# Side-chain changes in a minibinder against a Geoglobus PIN-domain protein

Target, a putative nucleic acid-binding protein from Geoglobus that contains a PIN domain (the sequence may be one domain of it): MDSSVLIEFVNGNPEAGAILKKLRKFDVNAFINDIVFSEFIFHYLSLKSGKSPLTMKGKGEISEYIDEKDPLEFINQFSILQVDEEVVEKSYDLMKEYSLLPNDAIILATCIKHEVDVLVTLDGDFEEPCKSEGVRVVSKASELEIHDH

Starting design, a 73-residue minibinder: DDDDDDDDDEGLDPDFRFLLRFLRRLARDLRRRLEESDDDEVRRVLRRNIRALRPQIAYLRGDSLEEYYRRLQ

Predicted complex (target, then binder):
């Protein structure tokens, strides 16, 4: 799962809400990596402070917004896949092949190297690369295939 | 203000309660920070972020998002 789903959830996007609701309703084990965690927390800091995280860092304010464990507990509903040397090397190839930004390339490389064949994302930049790499893009809760048992 | 009116999340599916609790706590914290801020730009961003959380909270409570958005249009 890409960070756009988590970010859009806290931004009030109804499709992100429907996706997360369905994943929890059916106890689906969704995967993230550390890039997704980092991007979500960056957004979370901005959302709570009304400022960019760079401004917060320059004023020494970041720790004032990380005193609650709620965002970590939210993230802990997902399983974390490792970004190892093979994922890093693959991501570099993906940047060259598809002109992906580094974080998007690392997310897609994580899917490929961990043999995850579905990427849940609201980011249109994954459409062409995922199609070419055999990863199915899911951008709606109705597209999730779930077994009740 | 929606936090204060949410009086019965005990009847919700426990799995949806997790997501609802996260958003309600976030909204409460944003309201507190809004009340404490005297920076007009920060206040405007916080108000926008609080407003964005309302439809998600309503949806997780079991409200129809489609119906809710129609009434707002």
């Amino acid at each position: 799962m890409d960070s756009s789903v988590l970010i859009e959830f806290v931004n009030g996007n109804p499709e992100a809400g429907a996706i997360l609701k369905k994943l929890r309703k059916f106890d689906v084990n969704a995967f993230i990596n550390d890039i997704v965690f980092s991007e979500f927390i960056f957004h979370y800091l901005s959302l709570k402070s009304g400022k960019s995280p760079l401004t917060m860092k320059g004023k020494g304010e970041i720790s004032e917004y990380i005193d609650e464990k709620d965002p970590l507990e939210f993230i802990n509903q997902f399983s974390i896949l490792q970004v190892d040397e093979e994922v890093v090397e693959k991501s570099y190839d993906l940047m060259k092949e598809y002109s992906l930004l580094p974080n998007d390339a690392i997310i897609l490389a994580t899917c490929i190297k961990h043999e995850v064949d579905v990427l849940v994302t609201l980011d249109g930049d994954f459409e062409e690369p995922c199609k070419s790499e055999g990863v199915r893009v899911v951008s709606k809760a109705s597209e999730l295939e779930i077994h009740d048992h | 203000d929606d936090d204060d009116d949410d009086d019965d999340d005990e009847g919700l599916d426990p799995d949806f309660r997790f997501l609802l609790r996260f958003l309600r706590r976030l909204a409460r914290d944003l309201r507190r920070r809004l009340e404490e801020s005297d920076d007009d730009e920060v206040r405007r961003v916080l108000r926008r972020n609080i407003r964005a959380l309302r439809p998600q909270i309503a949806y997780l409570r079991g409200d129809s998002l489609e119906e809710y958005y129609r009434r707002l249009q």

The site is mostly helical. The target's Phe9, Val10, Leu20, Tyr44, Leu47 and Phe74 provide a nonpolar surface, bordered by basic residues (Lys21, Arg24, Lys25, Lys48, Lys51) and acidic ones (Glu68, Asp70, Glu73). The binder's helix 1 runs across this surface, helix 2 reaches from the target's Gly50 to its Lys21, and helix 3 rests on its Pro14.

All structures and changes in binding described here are computed, not measured.

## Helix 1 and its charged borders

Trial 1. With Leu30→Glu in helix 1, predicted binding weakens. Leucine lies against the target's Leu47 and Lys48, whereas glutamate hardly reaches either and forms no salt bridge with the lysine. The binder's Leu26 also loses contact with Leu47, suggesting that this patch needs nonpolar cover more than a complementary charge.

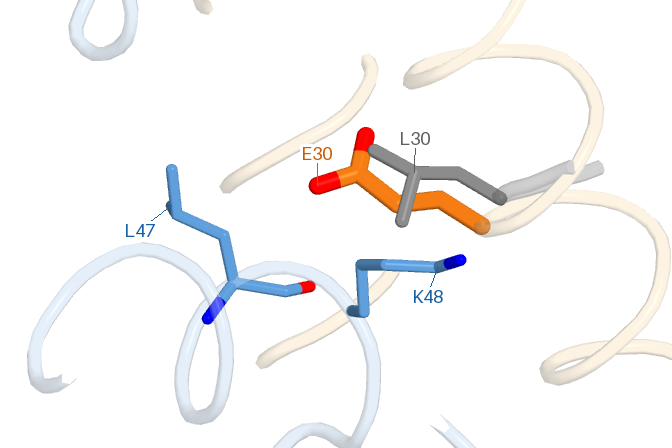
Leu30→Glu beside the target's Leu47 and Lys48, with the old side chain in gray, the new one in orange and target residues in blue. Each close-up shows one of several predicted models, with close polar atoms joined by dashes; the description keeps to bonds found in a majority of the models.

Trial 2. The Arg25→His, Tyr69→Ser variant's predicted affinity is about unchanged. In helix 1, histidine replaces arginine's salt bridge to the target's Asp70 with a hydrogen bond. In helix 3, serine gives up tyrosine's contact with the target's Pro14. Both positions may be tolerant, although opposing effects could cancel. The starting design is kept.

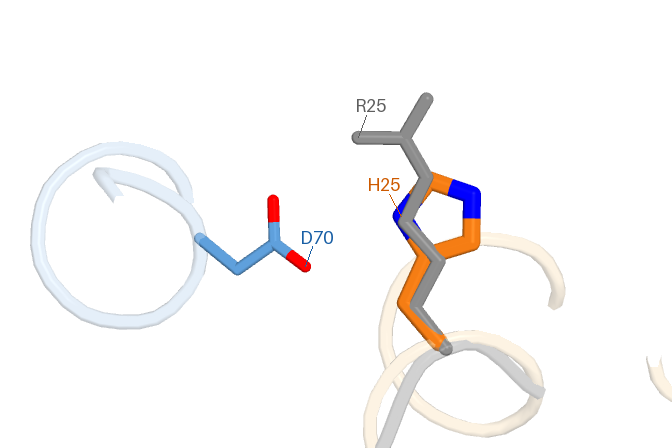
Arg25→His beside the target's Asp70.

Trial 3. Leu19→Trp in helix 1 lowers predicted affinity relative to the starting design. Tryptophan retains leucine's contacts with the target's Phe9, Leu20, Arg24 and Phe74 and extends to Phe78. However, the binder's Phe22 and Leu26 both lose the target's Val10, so the large ring may gain its reach by displacing the rest of the helix.

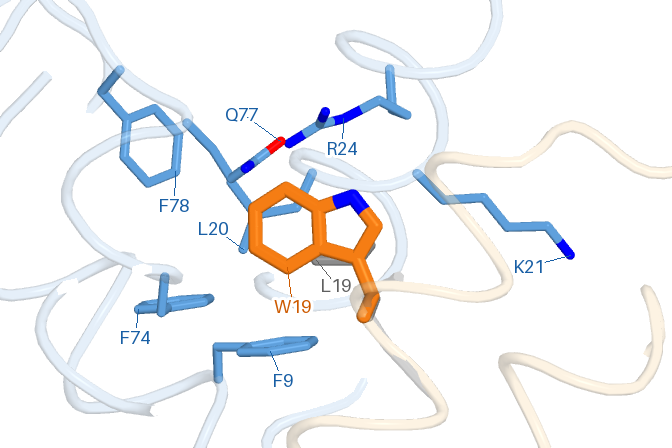
Leu19→Trp among the target's Phe9, Leu20, Lys21, Arg24, Phe74, Gln77 and Phe78.

## Around the target's Phe9

Trial 4. With Leu60→Val in helix 2, binding is predicted to improve. Valine keeps the contact with the target's Phe9 and adds Lys21. The binder's Leu19 trades the target's Phe74 for Lys21, and the binder's Asp15 gains a salt bridge to the target's Lys25. A shorter nonpolar side chain probably lets the binder settle toward these lysines. This becomes the best design so far, and Val60 is carried forward.

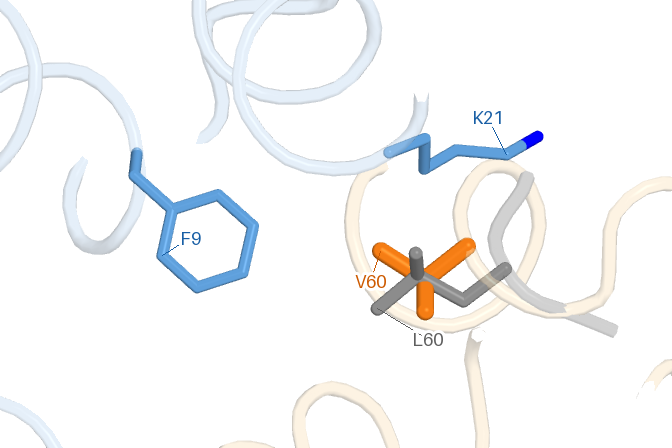
Leu60→Val beside the target's Phe9 and Lys21.

Trial 5. The Phe22→Asp, Leu23→Glu variant's predicted affinity falls sharply, and no reliable bound structure emerges. In helix 1, Phe22 covers the target's Val10, Tyr44, Asp70 and Phe74, while Leu23 meets its Phe9. Burying carboxylates on this largely nonpolar surface is likely to be costly, though the two effects cannot be separated.

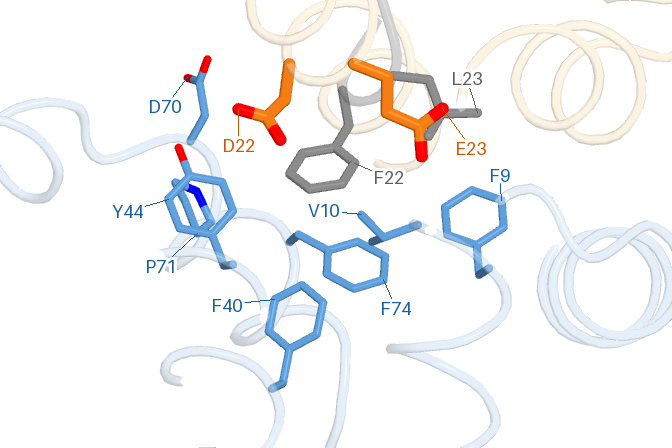
Phe22→Asp and Leu23→Glu near the target's Phe9, Val10, Tyr44, Asp70 and Phe74.

## The lysine-bearing edges

Trial 6. Asp29→Ser with Val42→Asp gives lower predicted affinity than the best design so far. In helix 1, Ser29 exchanges a salt bridge to the target's Lys48 for a hydrogen bond. In helix 2, Asp42 pairs with the target's Lys51 but gives up valine's contact with Gly50. This trial alone cannot apportion the loss.

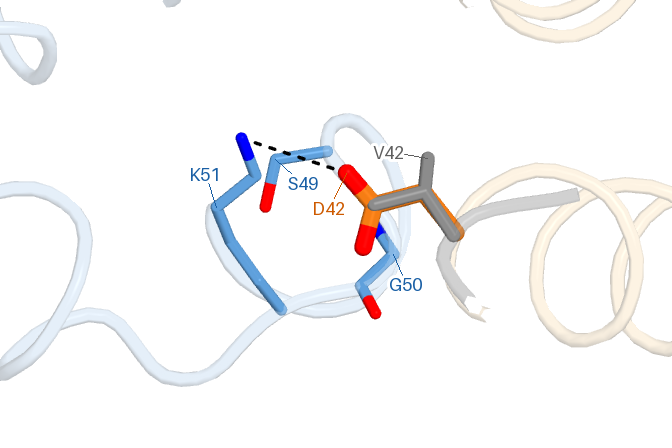
Val42→Asp beside the target's Ser49, Gly50 and Lys51.

Trial 7. With Leu12→Glu and Val60→Ala, modelled binding weakens. The binder's position 12 lies in a loop and has no lasting target contact in either form. Ala60 loses the target's Phe9 and only grazes Lys21, and the salt bridge from the binder's Asp15 to the target's Lys25 disappears. Alanine may be too small here, but a contribution from Glu12 is not excluded.

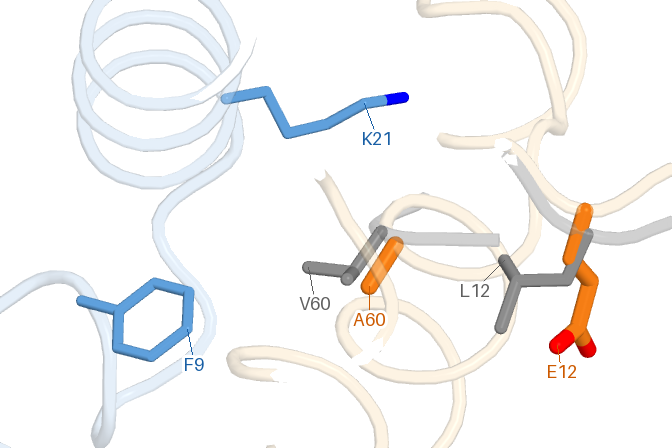
Val60→Ala and Leu12→Glu, with the target's Phe9 and Lys21.

Trial 8. The Val42→Asp variant's predicted affinity decreases. Aspartate again bridges to the target's Lys51 at the expense of the Gly50 contact, and the binder's Asp15 again parts from the target's Lys25. An exposed ion pair, competing with water, apparently does not repay the loss of valine's close fit against the loop.

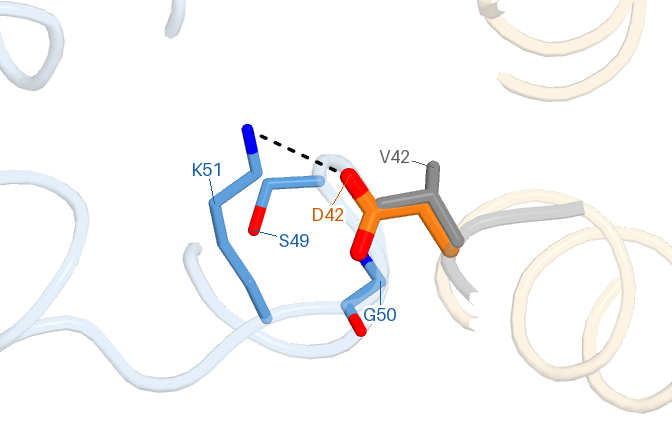
Val42→Asp at the target's Ser49, Gly50 and Lys51.

## The nonpolar center and its rim

Trial 9. Phe22→Glu with Arg25→Lys leaves predicted affinity far below that of the best design so far. Glu22 still touches the target's Phe74, but loses Val10 and Tyr44 and brings a negative charge near Asp70 and Glu73. Lys25 scarcely reaches those acids, whereas arginine rests on Asp70. Lost aromatic packing and charge repulsion are plausible causes, although neither mutation is isolated.

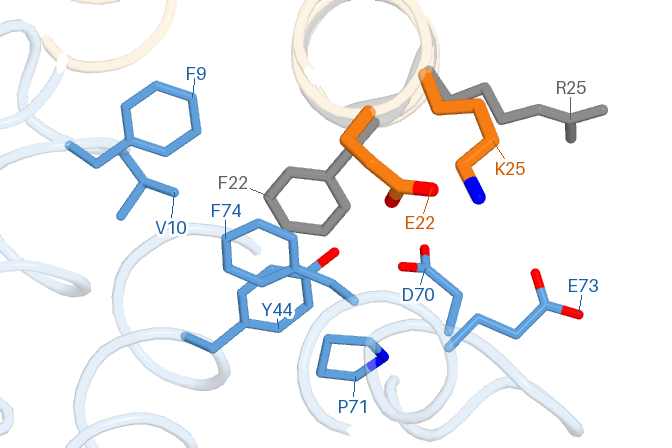
Phe22→Glu and Arg25→Lys near the target's Val10, Tyr44, Asp70, Glu73 and Phe74.

Trial 10. With Leu19→Ile and Leu30→Ala, predicted binding weakens greatly, and the binder cannot be placed with confidence. Leu19 normally fits among the target's Phe9, Leu20, Lys21 and Arg24, and Leu30 covers its Leu47 and Lys48. Isoleucine branches closer to the backbone and alanine removes bulk, so both ends of helix 1 may fit less well.

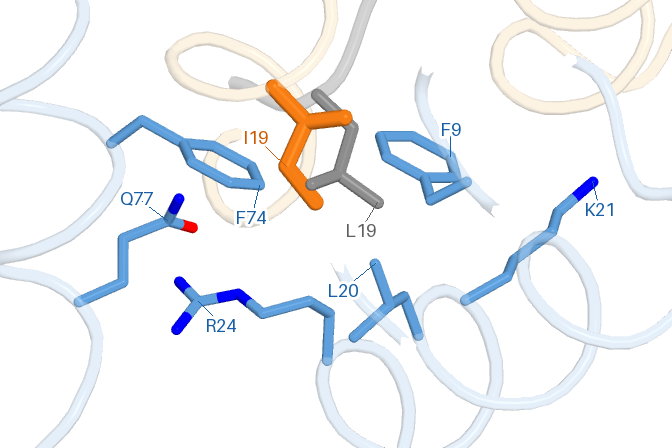
Leu19→Ile among the target's Phe9, Leu20, Lys21, Arg24, Phe74 and Gln77.

Trial 11. The Leu23→Val, Val60→Asp variant's predicted affinity drops steeply, again without a dependable model of the complex. Both original side chains touch the target's Phe9, and Val60 also meets Lys21. Shortening one and charging the other probably strips the aromatic ring of its nonpolar surroundings.

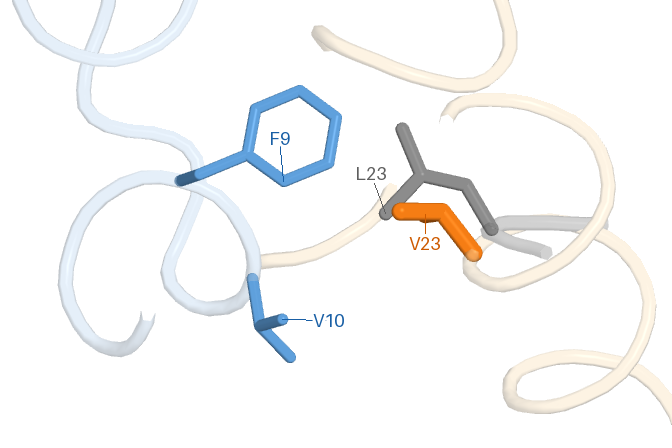
Leu23→Val beside the target's Phe9 and Val10.

Trial 12. Asp1→Asn with Ala52→Gly raises predicted affinity above that of the best design so far. The binder's first residue makes no steady target contact before or after. In helix 2, Ala52 touches the target's Asn11, while glycine only brushes Asn11 and Gly12. These contacts do not explain the gain, and neither mutation can be credited alone. Both join Val60 in the new best design so far.

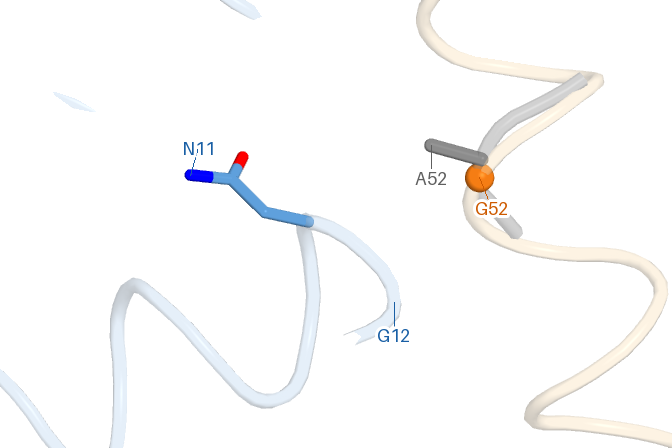
Ala52→Gly beside the target's Asn11 and Gly12.

Trial 13. With Phe22→Tyr and Leu26→Val, binding is predicted to be much weaker, and the complex is left uncertain. Phe22 now lies on the target's Val10, Asp70 and Phe74, and Leu26 spans its Val10, Tyr44, Leu47 and Lys48. Tyrosine adds a hydroxyl that may be hard to accommodate, while valine has less reach and suits a helix less well. Either could be responsible.

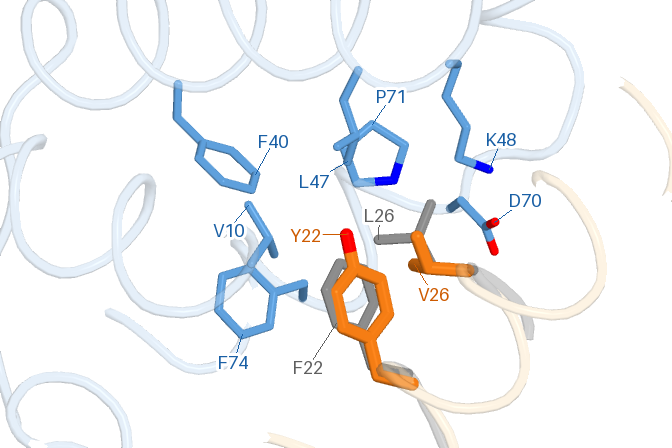
Phe22→Tyr and Leu26→Val near the target's Val10, Leu47, Lys48, Asp70 and Phe74.

## The target's Leu47 to Lys51 segment

Trial 14. The Val42→Asp variant's predicted affinity decreases sharply on this new background. Valine's packing against the target's Gly50 and Lys51 gives way to a salt bridge with Lys51. In helix 3, the binder's Tyr68 and Leu72 lose the target's Asn13 and Pro14, respectively. The mutation may shift the whole binder, and a new salt bridge from its Arg21 to the target's Glu73 does not compensate.

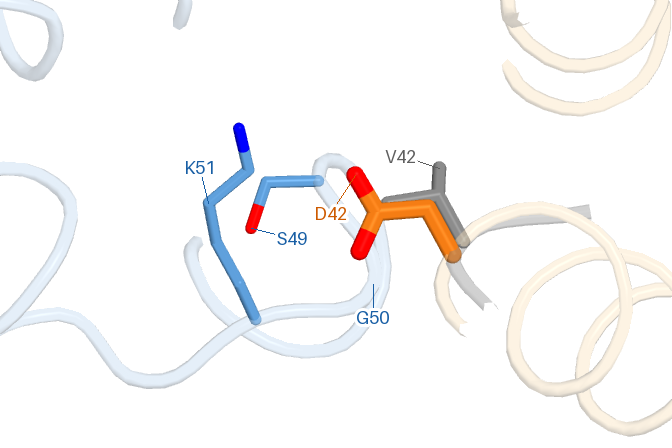
Val42→Asp next to the target's Ser49, Gly50 and Lys51.

Trial 15. Asp29→Ser with Val42→Asp gives far lower predicted affinity than the best design so far. Ser29 hydrogen-bonds to the target's Lys48, and Asp42 pairs with Lys51 in place of valine's packing. Since Val42→Asp alone causes a large drop, it could account for this result, and serine offers no evident rescue.

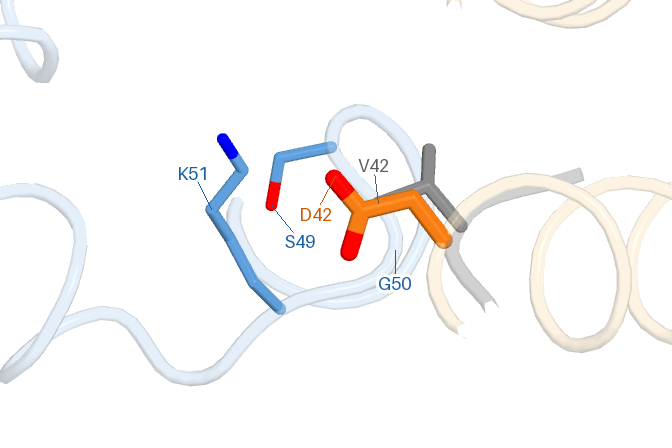
Val42→Asp facing the target's Ser49, Gly50 and Lys51.

Trial 16. With Asp29→Ser alone, predicted binding weakens. Serine removes a negative charge near the target's Glu68, but reduces the salt bridge with Lys48 to a hydrogen bond. The binder's Arg33 also loses its packing on Lys48. The ion pair appears to be worth more than relief from the nearby repulsion.

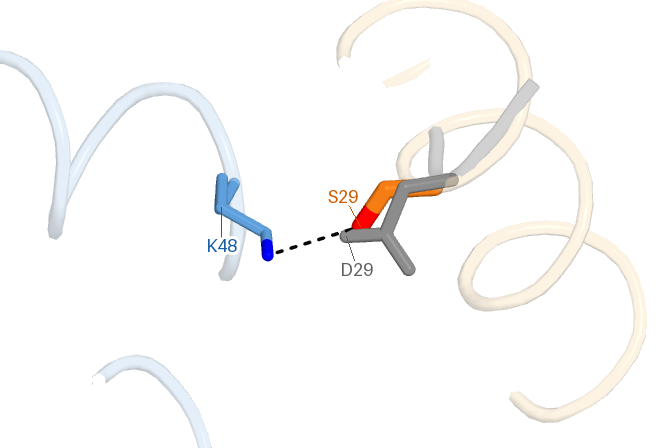
Asp29→Ser beside the target's Lys48.

Trial 17. The Arg33→Ser variant's computed affinity decreases. Arginine, in helix 1, places a positive charge near the target's Lys48, yet also packs against that residue and Tyr65. Serine offers only a hydrogen bond to the Lys48 backbone. The long side chain's surface contact seems to outweigh its unfavorable charge.

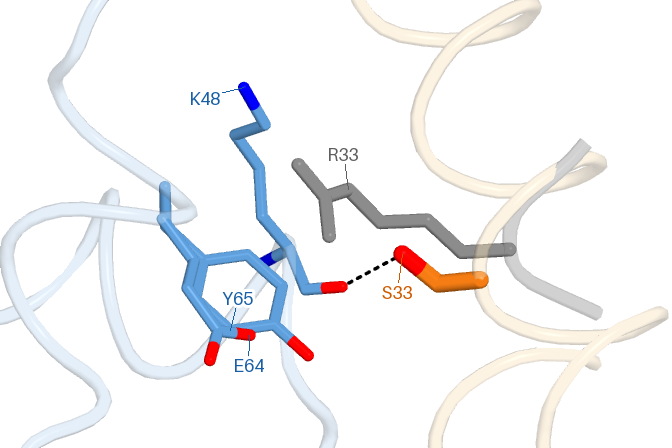
Arg33→Ser near the target's Lys48, Glu64 and Tyr65.

Trial 18. Asp29→Ser with Arg33→Ser lowers predicted affinity relative to the best design so far. Both serines hydrogen-bond to the target's Lys48, Ser33 through the backbone. The like-charge approaches at these positions are gone, but so are the salt bridge and the packing on the target's Tyr65. As with each single mutation, small polar groups seem an inadequate substitute.

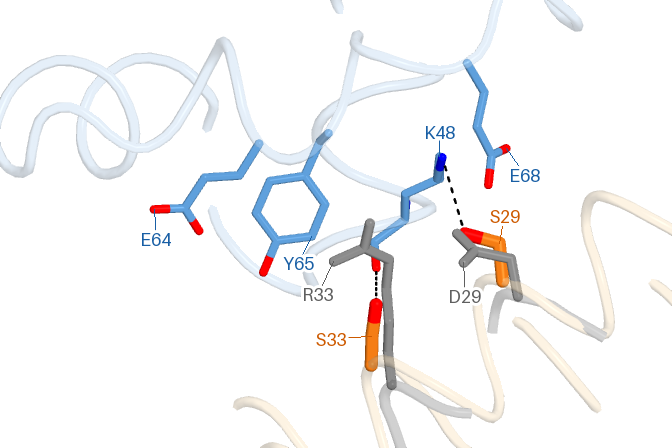
Arg33→Ser and Asp29→Ser near the target's Lys48, Glu64, Tyr65 and Glu68.

Trial 19. With Leu30→Ile, predicted binding weakens. Isoleucine keeps the target's Leu47 but misses Lys48, while the binder's Leu26 loses Leu47 and its Arg33 loses Lys48. Glutamate at position 30 disturbs the same neighbors, suggesting that leucine's shape matters as well as its nonpolar character.

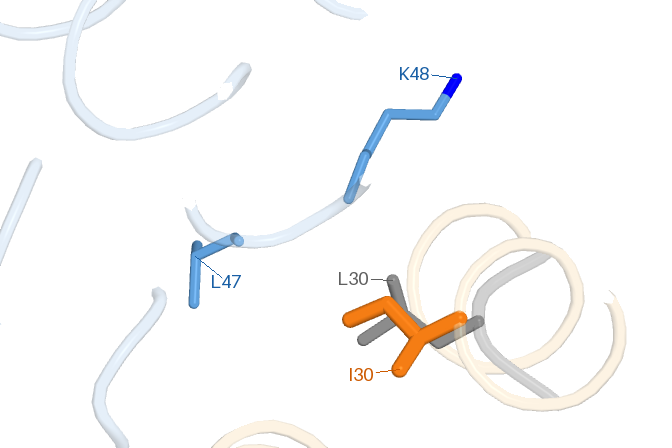
Leu30→Ile beside the target's Leu47 and Lys48.

## The interface as a whole

The best design overall comes from trial 12 and carries Asp1→Asn, Ala52→Gly and Leu60→Val. It is predicted to bind far better than the starting design, with a confidently modelled interface.

Final sequence: NDDDDDDDDEGLDPDFRFLLRFLRRLARDLRRRLEESDDDEVRRVLRRNIRGLRPQIAYVRGDSLEEYYRRLQ

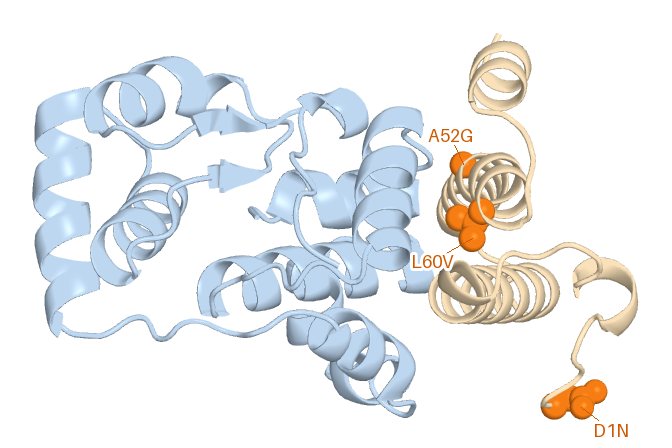
The final complex, with the target in pale blue, the binder in pale orange and the side chains that differ from the start as orange spheres.

The predictions favor a closely fitted nonpolar face on the binder's helix 1. Leu19, Phe22, Leu23 and Leu26 cover the surface around the target's Phe9, Val10 and Phe74, and Leu30 covers its Leu47 and Lys48. Leucine is preferred to tryptophan at position 19, and to glutamate or isoleucine at 30. Support for positions 22, 23 and 26 comes only from paired mutations.

On helix 2, the predictions favor compact nonpolar side chains, with Val60 against the target's Phe9 and Lys21, and Val42 against its Gly50 loop. The binder's Gly52 is favored together with Asn1, for unclear reasons. At the target's Lys48, the preferred partners are an acid at binder position 29 and arginine's long side chain at 33.

The changes the predictions disfavor are acids in the nonpolar center, extra bulk at position 19, and trading a packed side chain for an exposed salt bridge or for relief from a nearby like charge.